Student: The target is a glutaredoxin family protein from Gammaproteobacteria: MKALQLMVREGCHLCDEFEDLLEHHPLGSQFELERVVINNRADLEALYGTKVPVLLGESSEICHYFIDQKALKEYLLSA

The starting antibody Fv, numbered sequentially along each chain, is: VH: EVQLVESGGGLVQPGGSLRLSCAASEFIFDDDFMSWVRQAPGKGLEWVSVIRDSDDKNYADSVKGRFTISRDSSKNTLYLQMNSLRAEDTAVYYCARVQGAPGFDYWGQGTLVTVSS VL: DIQMTQPPSPLFASVGDRVTITCRASQSIWILLAWYQQKPGKAPKLLIYKASTLQSGVPSRFSGSGSETEFTLTISSLQPDDFATYYCQQLDSGSFTFGQGTKVEIK

Folding the sequences together gives this model.
């Protein structure tokens, strides 16, 4: 079971669509998703404010803006 | 309702340059990606480029280094700067909006670019 | 680089026929696929996204199915307005590759 974080902003329609795709993802049993709202978090706004939605693994970005099925699958299957 | 109108097409010689514009009716550039798609006469659709803002751009391999996508949010306008044009760049160029669920849900009617020696 | 393959054009059909158009991806794209309709001299029109979700305003005789590498657009009872070219498009990885199109022509 891998831990993933999804960086989002309130009112972001791309973020809502991305999150919906992850909620119905066929590999959903292989990860747990933490939704992280960056609004008014100066450190997170500096890192991710122009990139949301951002899907993060433990030490690296998996993808941003649009889901990348290949990148997600490769991350989940890695050791 | 979003409406997209392309302009700037025309006849140009190989090696020449053109700048295409796509005017959007209202605030479609806030969080949405915009894309250029082209179609050579009698051929299929070919994705060209996508942009959200000045730092988030991507291009098809066939146009990298020659084409530059940009936008001016104050004018609600998308641009495509095309340099070093070749005969194979002859096409109708469409602009389109990219929705997050994903898909190209609004399209302009296109502008014709003809590259002929 | 993800390649999208559609069967050779044209596909001949009569009004009232059930029409099936297929699309194959060179690698798994899950359900990140859209279908478009295009008539001569017109811009493409989005019909289906997420492989099977019908775009608002599109007649219910259109449906999509499939996942991973094999996808199908079905027109349950072809109407005169449906003679057009149909494109699939992958939307995985941000490169947005189109199939070459399948033209549905009157028999």
């Amino acid at each position: 079971m891998k831990a993933l974080q999804l960086m989002v902003r309130e009112g972001c329609h791309l973020c809502d669509e991305f999150e919906d795709l992850l909620e119905h993802h066929p590999l959903g049993s292989q990860f747990e998703l933490e939704r992280v709202v960056i609004n008014n978090r100066a450190d997170l706004e500096a890192l991710y404010g122009t990139k949301v939605p951002v899907l993060l693994g433990e030490s690296s970005e998996i993808c941003h803006y649009f889901i990348d099925q290949k990148a997600l699958k490769e991350y989940l299957l890695s050791a | 309702e979003v409406q997209l109108v392309e302009s700037g097409g025309g006849l140009v010689q190989p090696g020449g340059s053109l700048r295409l514009s796509c005017a959007a009716s209202e605030f479609i550039f806030d969080d949405d990606f915009m894309s250029w798609v082209r179609q050579a006469p009698g051929k299929g659709l070919e994705w060209v480029s996508v942009i959200r803002d000045s730092d988030d751009k991507n291009y098809a391999d066939s146009v990298k280094g020659r084409f530059t996508i940009s936008r001016d949010s104050s004018k609600n306008t998308l641009y495509l700067q095309m340099n070093s044009l070749r005969a194979e760049d002859t096409a109708v160029y469409y602009c389109a909006r990219v929705q997050g669920a994903p898909g190209f849900d609004y399209w302009g009617q296109g502008t014709l670019v003809t590259v002929s020696s | 680089d993800i390649q999208m393959t559609q069967p050779p054009s044209p596909l001949f059909a009569s009004v009232g026929d059930r029409v099936t158009i297929t699309c194959r991806a060179s690698q798994s794209i899950w359900i990140l696929l859209a279908w478009y309709q295009q008539k001569p001299g017109k811009a493409p029109k989005l019909l289906i996204y997420k492989a099977s979700t019908l775009q608002s305003g599109v007649p219910s005789r259109f449906s999509g199915s499939g996942s991973e590498t094999e996808f199908t657009l079905t027109i349950s009872s072809l109407q005169p307005d449906d003679f057009a070219t149909y494109y699939c498009q992958q939307l995985d990885s941000g490169s947005f590759t189109f199939g070459q199109g399948t033209k549905v022509e009157i028999k």

Tutor: All structures and outcomes here are a model's predictions, plausible but untested by experiment.

Student: What happens with VL p.Asp92Gly?

Tutor: Predicted binding is essentially unchanged, so the starting design remains the current lead. Glycine removes a negative charge near target Asp68 and still hydrogen-bonds to Gln69's backbone, but no longer packs against that residue. Gain and loss may cancel.

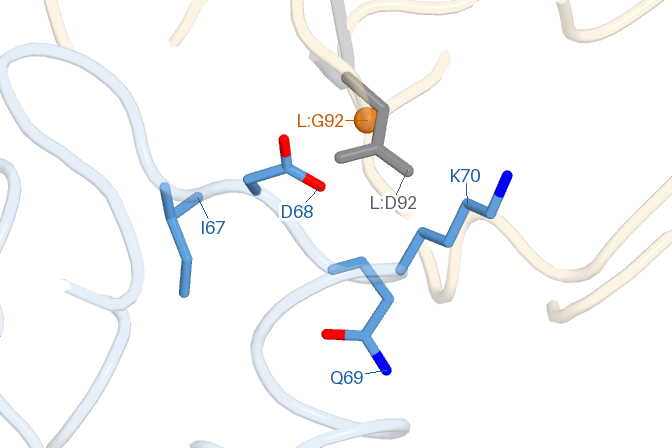
VL p.Asp92Gly near target Asp68 and Gln69, with the old side chain gray, the new orange and the target blue. Each close-up shows one of several predicted models, with close polar atoms joined by dashes; the discussion ignores those that don't recur across predictions.

Student: And VH p.Arg52His?

Tutor: It is predicted to boost binding and becomes the current lead. Arginine reached the backbone of target Val52; histidine instead hydrogen-bonds to Tyr65 while still resting against it. VH Ser54 also gains a bond to Tyr65, though VH Asp31 leaves target His13. The compact ring probably helps gather polar partners around the tyrosine.

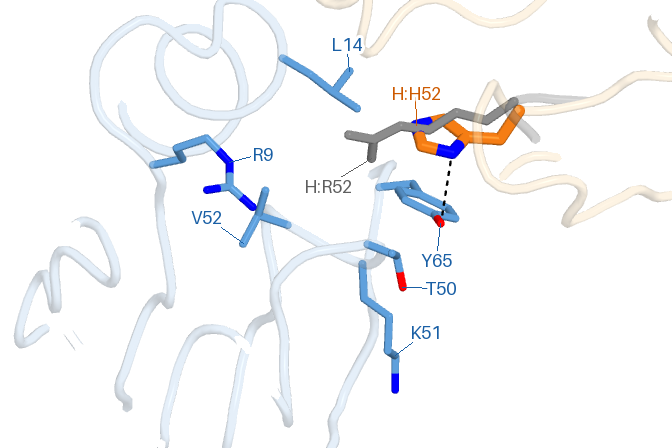
VH p.Arg52His with target Val52 and Tyr65.

Student: Next door, what about VH p.Asp53Asn?

Tutor: The calculation is indifferent, and the lead stays. Neither side chain makes lasting contact with the target, so the charge here seems unimportant.

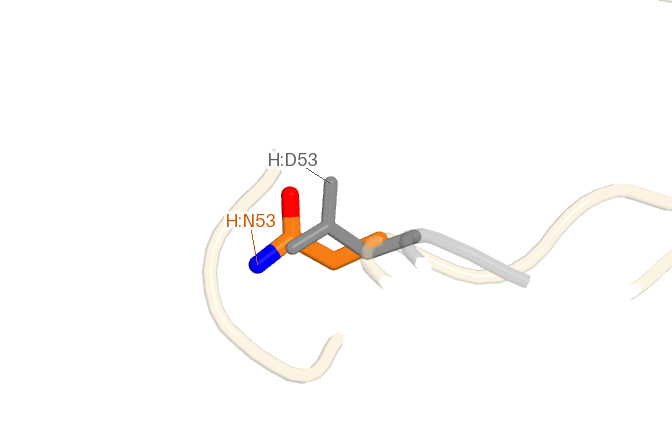
VH p.Asp53Asn, with no target residue close enough to draw.

Student: How does VH p.Ser54Glu / VL p.Gly94Ser fare?

Tutor: It is strongly disfavored by the calculation, and no reliable binding pose emerges. VH Ser54 fitted against target Thr50 and bonded to Tyr65, while VL Gly94 grazed Phe66. Either larger replacement could crowd the interface, but their effects cannot be separated.

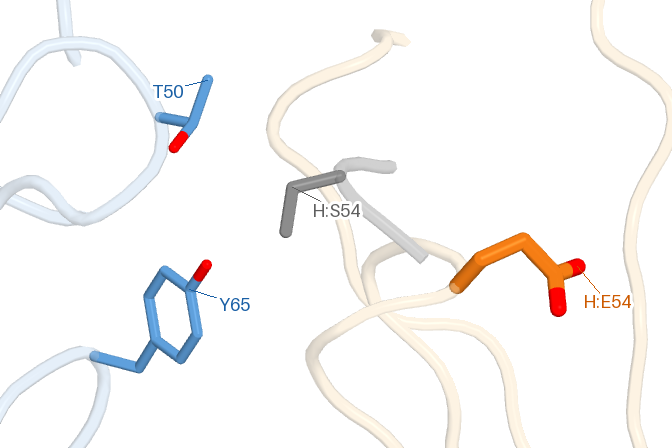
VH p.Ser54Glu beside target Thr50 and Tyr65, overlaid on the earlier design's pose.

Student: What does VH p.Val98Phe do?

Tutor: It leaves predicted binding about level and is not kept. Like valine, the ring lies against target Phe66. VH Pro102 gains contact with Glu17, but VL Ser93 loses Ile67 and Asp68, so the extra bulk appears only to redistribute contacts.

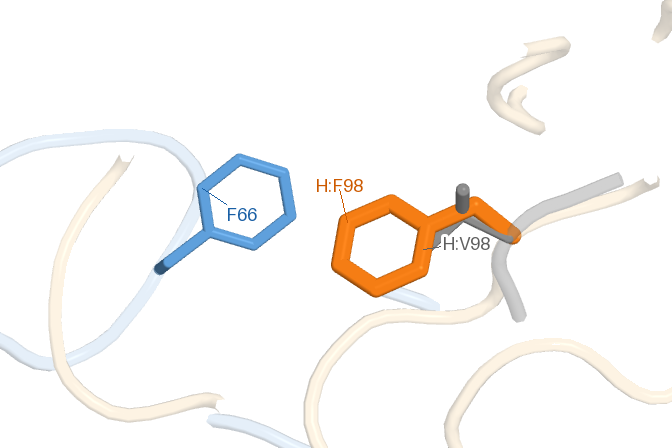
VH p.Val98Phe beside target Phe66.

Student: And VH p.Ser54Thr?

Tutor: The calculation finds little difference, so serine stays. Threonine preserves the hydroxyl, the bond to target Tyr65 and the contact with Thr50. An added bond to Thr50's backbone brings no evident benefit.

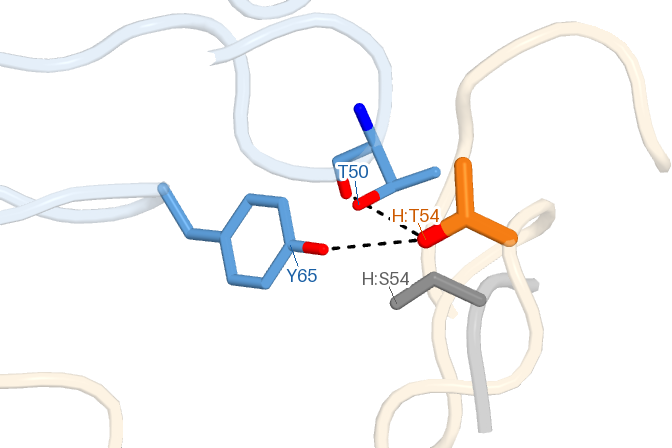
VH p.Ser54Thr with target Thr50 and Tyr65.

Student: What about VH p.Phe33Tyr, in CDR-H1?

Tutor: It is predicted to diminish binding. Both rings nestle against target Leu14, Tyr65 and Phe66, but VH Asp56 now bonds to His64 instead of Tyr65. A hydroxyl may sit poorly in this largely nonpolar patch and disturb its neighbors.

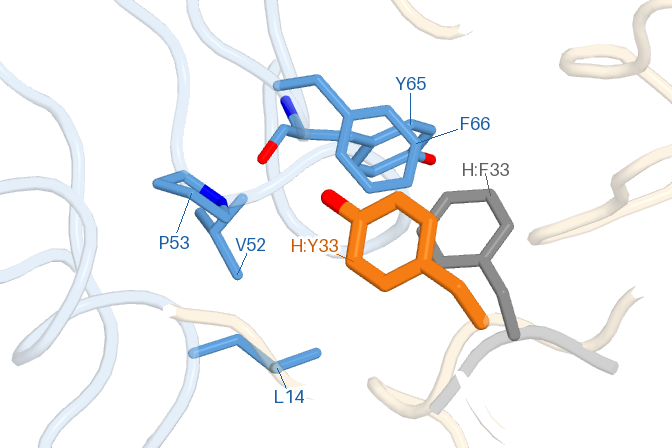
VH p.Phe33Tyr among target Leu14, Tyr65 and Phe66.

Student: How about VL p.Gly94Leu / p.Phe96Gly?

Tutor: The pair is disfavored by the calculation. Leu94 reaches target Phe66, but Gly96 gives up an aromatic contact with it, and VL Ser93 loses its hold on Ile67 and Asp68. Leucine may be a poor substitute for the ring, though neither mutation is tested alone.

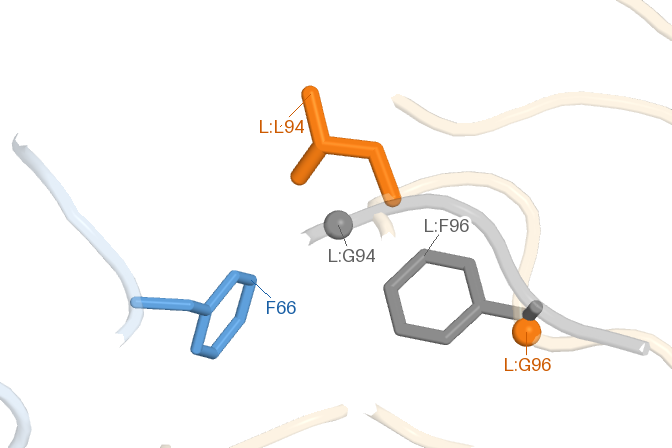
VL p.Gly94Leu / p.Phe96Gly around target Phe66.

Student: What happens with VH p.Phe33Trp?

Tutor: Predicted binding is diminished. Tryptophan still meets target Leu14, Tyr65 and Phe66, and VH Asp32 even gains a bond to His13. The contacts do not explain the loss; perhaps the larger ring fits less comfortably.

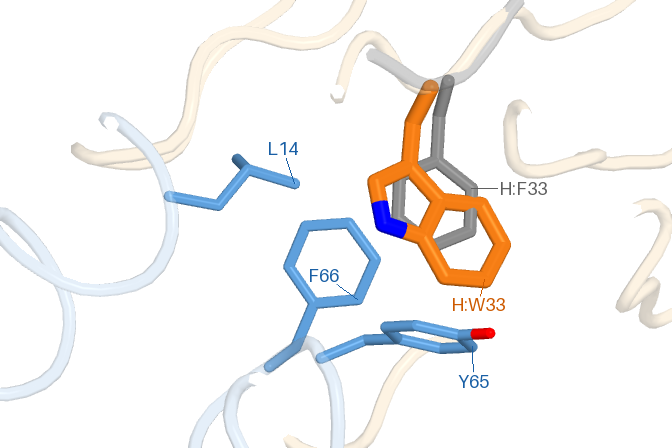
VH p.Phe33Trp among target Leu14, Tyr65 and Phe66.

Student: And VL p.Leu32Gly?

Tutor: It is roughly neutral in the calculation and is not adopted. Leucine's contacts with target Leu21 and Ile67 vanish, as do two elsewhere, but VL Trp30 now reaches Ile67, which may partly compensate.

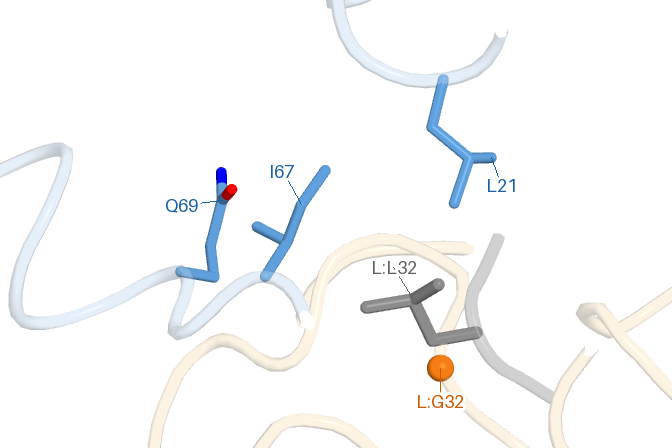
VL p.Leu32Gly near target Leu21 and Ile67.

Student: What about VL p.Trp30Tyr?

Tutor: It is predicted to boost binding greatly, and joins VH His52 in the current lead. Tryptophan lay against target Leu21, His24, His25, Pro26 and Gln69. Tyrosine keeps most of that packing, adds Ile67, and hydrogen-bonds to the backbone of Leu21, His24 and His25. VL Ile31 and Lys50 also meet Leu21. A slimmer ring tipped with a hydroxyl seems to suit the exposed backbone at this helix end.

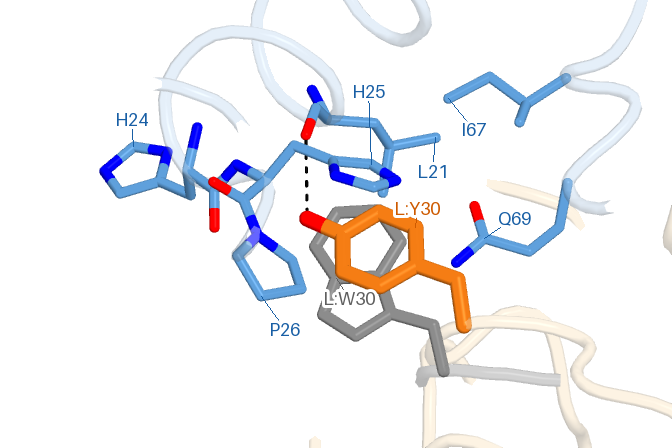
VL p.Trp30Tyr with target Leu21, His24, His25, Pro26, Ile67 and Gln69.

Student: How does VH p.Asp32Trp / p.Val98Arg fare?

Tutor: The calculation strongly disfavors it. Position 32 has no lasting target contact either way, while Arg98 puts a charged side chain against nonpolar target Phe66. VH Asp31 gains contacts with His13 and Leu14, but VH Ala101 leaves Glu17 and VH Pro102 leaves Phe66. Either mutation could be unsettling the loops.

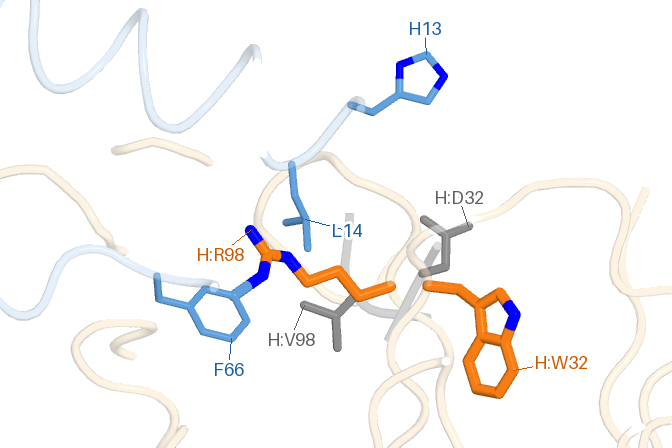
VH p.Asp32Trp / p.Val98Arg near target His13, Leu14 and Phe66.

Student: And VH p.Val98Ile / VL p.Tyr30Phe?

Tutor: Together they are predicted to diminish binding sharply. VL Phe30 retains most of the packing but, lacking the hydroxyl, loses the bonds to the backbone of target Leu21, His24 and His25. That is a likely cause, although VH Ile98 only skims Phe66 and may contribute.

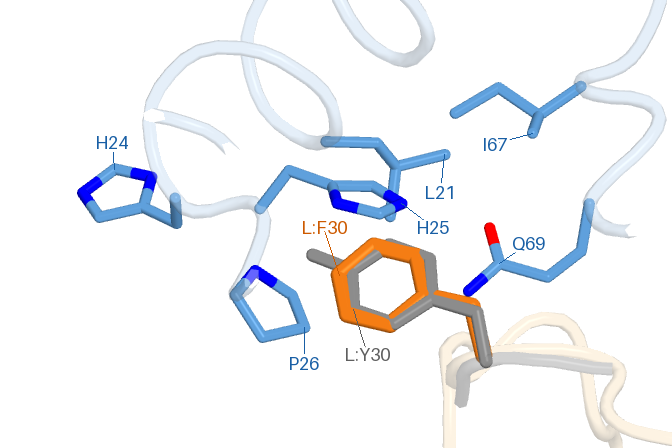
VL p.Tyr30Phe with target Leu21, His24, His25 and Pro26.

Student: What about VL p.Tyr30Asp / p.Asp92Tyr?

Tutor: This is heavily disfavored, and the model finds no convincing pose. Aspartate is probably too short and polar to replace the ring against target Leu21 and Pro26. Tyr92 removes the like charge beside Asp68 but adds bulk, so either could be responsible.

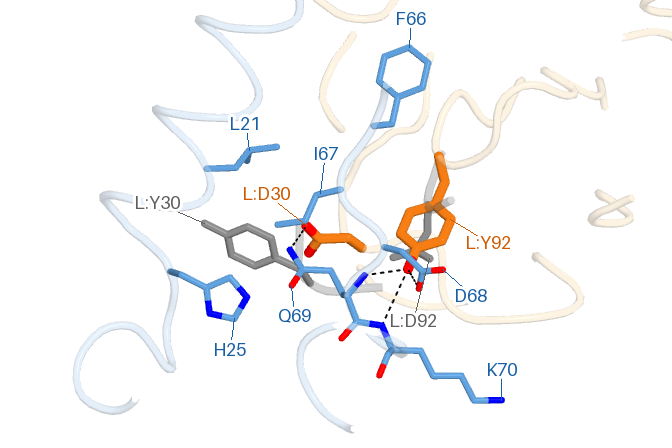
VL p.Tyr30Asp / p.Asp92Tyr near target Leu21, His25, Asp68 and Gln69.

Student: What does VH p.Pro102Arg / VL p.Ser95Thr do?

Tutor: The calculation favors it, and both mutations enter the current lead. VH Pro102 rested on target Phe66, whereas arginine just brushes Glu17; VL position 95 makes no stable contact before or after. Charge attraction or altered loop shape might help, but the contacts offer no clear explanation, and neither mutation can take sole credit.

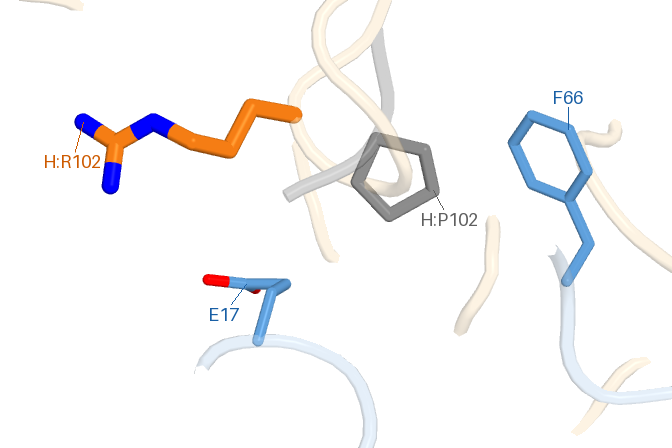
VH p.Pro102Arg near target Glu17 and Phe66.

Student: And VH p.Ser54Thr / VL p.Leu91Asp?

Tutor: They are predicted to diminish binding. VH Thr54 keeps the bond to target Tyr65 but loses the one serine now makes to Thr50's backbone. VL Asp91, like leucine, hardly reaches Phe66, and VL Tyr30 loses Ile67. Threonine alone was neutral in an earlier lead, so suspicion leans toward the new charge near a nonpolar surface.

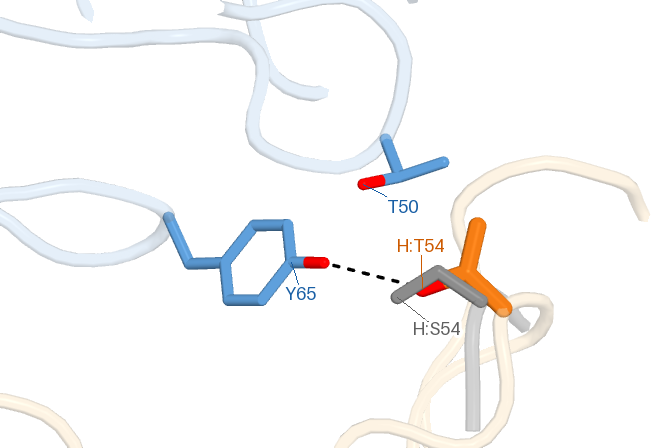
VH p.Ser54Thr beside target Thr50 and Tyr65.

Student: How about VL p.Ser93Arg?

Tutor: It is disfavored by the calculation. Arginine keeps the backbone bond to target Ile67 and adds a salt bridge to Asp68, but VH Ser54 no longer packs against Thr50, and VL Ser28 loses its bond to Gln69. The salt bridge apparently does not repay those losses.

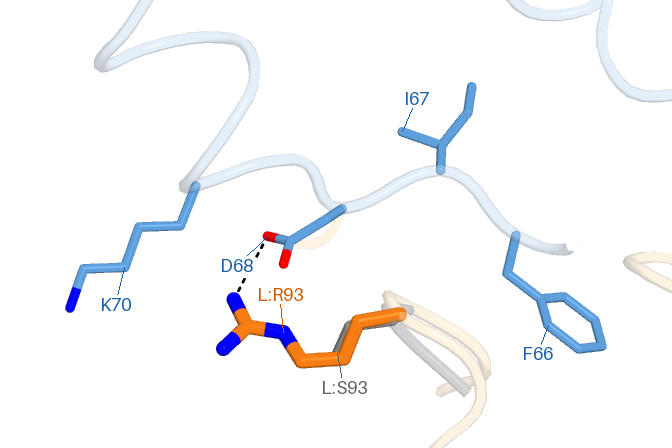
VL p.Ser93Arg with target Ile67 and Asp68.

Student: What happens with VH p.Phe33Asn?

Tutor: Binding is predicted to diminish. The small, polar asparagine touches only target Phe66, abandoning Leu14 and Tyr65. With tyrosine and tryptophan also disfavored, the site seems to prefer phenylalanine's size and nonpolar character.

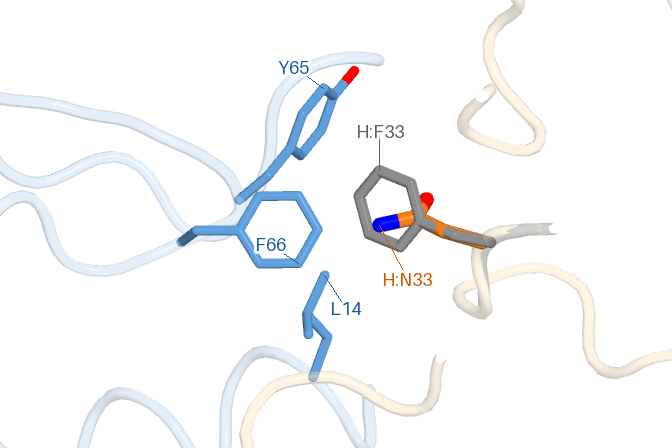
VH p.Phe33Asn near target Leu14, Tyr65 and Phe66.

Student: Which design comes out best overall?

Tutor: The one carrying VH p.Arg52His / p.Pro102Arg and VL p.Trp30Tyr / p.Ser95Thr. It is strongly favored over the start, with a confidently modelled interface: VH: EVQLVESGGGLVQPGGSLRLSCAASEFIFDDDFMSWVRQAPGKGLEWVSVIHDSDDKNYADSVKGRFTISRDSSKNTLYLQMNSLRAEDTAVYYCARVQGARGFDYWGQGTLVTVSS VL: DIQMTQPPSPLFASVGDRVTITCRASQSIYILLAWYQQKPGKAPKLLIYKASTLQSGVPSRFSGSGSETEFTLTISSLQPDDFATYYCQQLDSGTFTFGQGTKVEIK

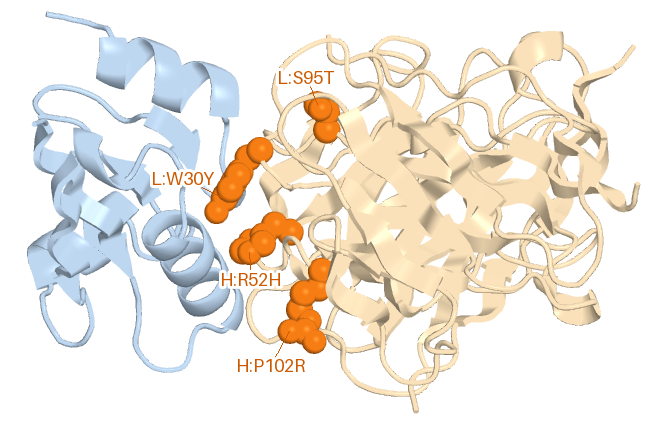
The final complex, with the target pale blue, the binder pale orange and the mutated side chains as orange spheres.

Student: So what does this target want from a binder?

Tutor: The predictions favor tyrosine at VL 30, packing against target Leu21, Pro26 and Ile67 while bonding to the backbone of Leu21 and His24. They favor phenylalanine at VH 33 against Leu14, Tyr65 and Phe66, with VL Phe96 also covering Phe66. Around target Tyr65 they favor compact hydrogen-bonding partners: VH His52, Ser54 or threonine there, and Asp56. The best design also retains VL Ser93's backbone bond to Ile67 and VL Lys50's salt bridge to Glu17.

They argue against enlarging or shrinking VH Phe33, and against arginine at VL 93 despite its salt bridge. Less certainly, because these mutations came in pairs, they discourage removing VL Tyr30's hydroxyl, stripping VL Phe96, or placing charge at VH 54, VH 98 or VL 91.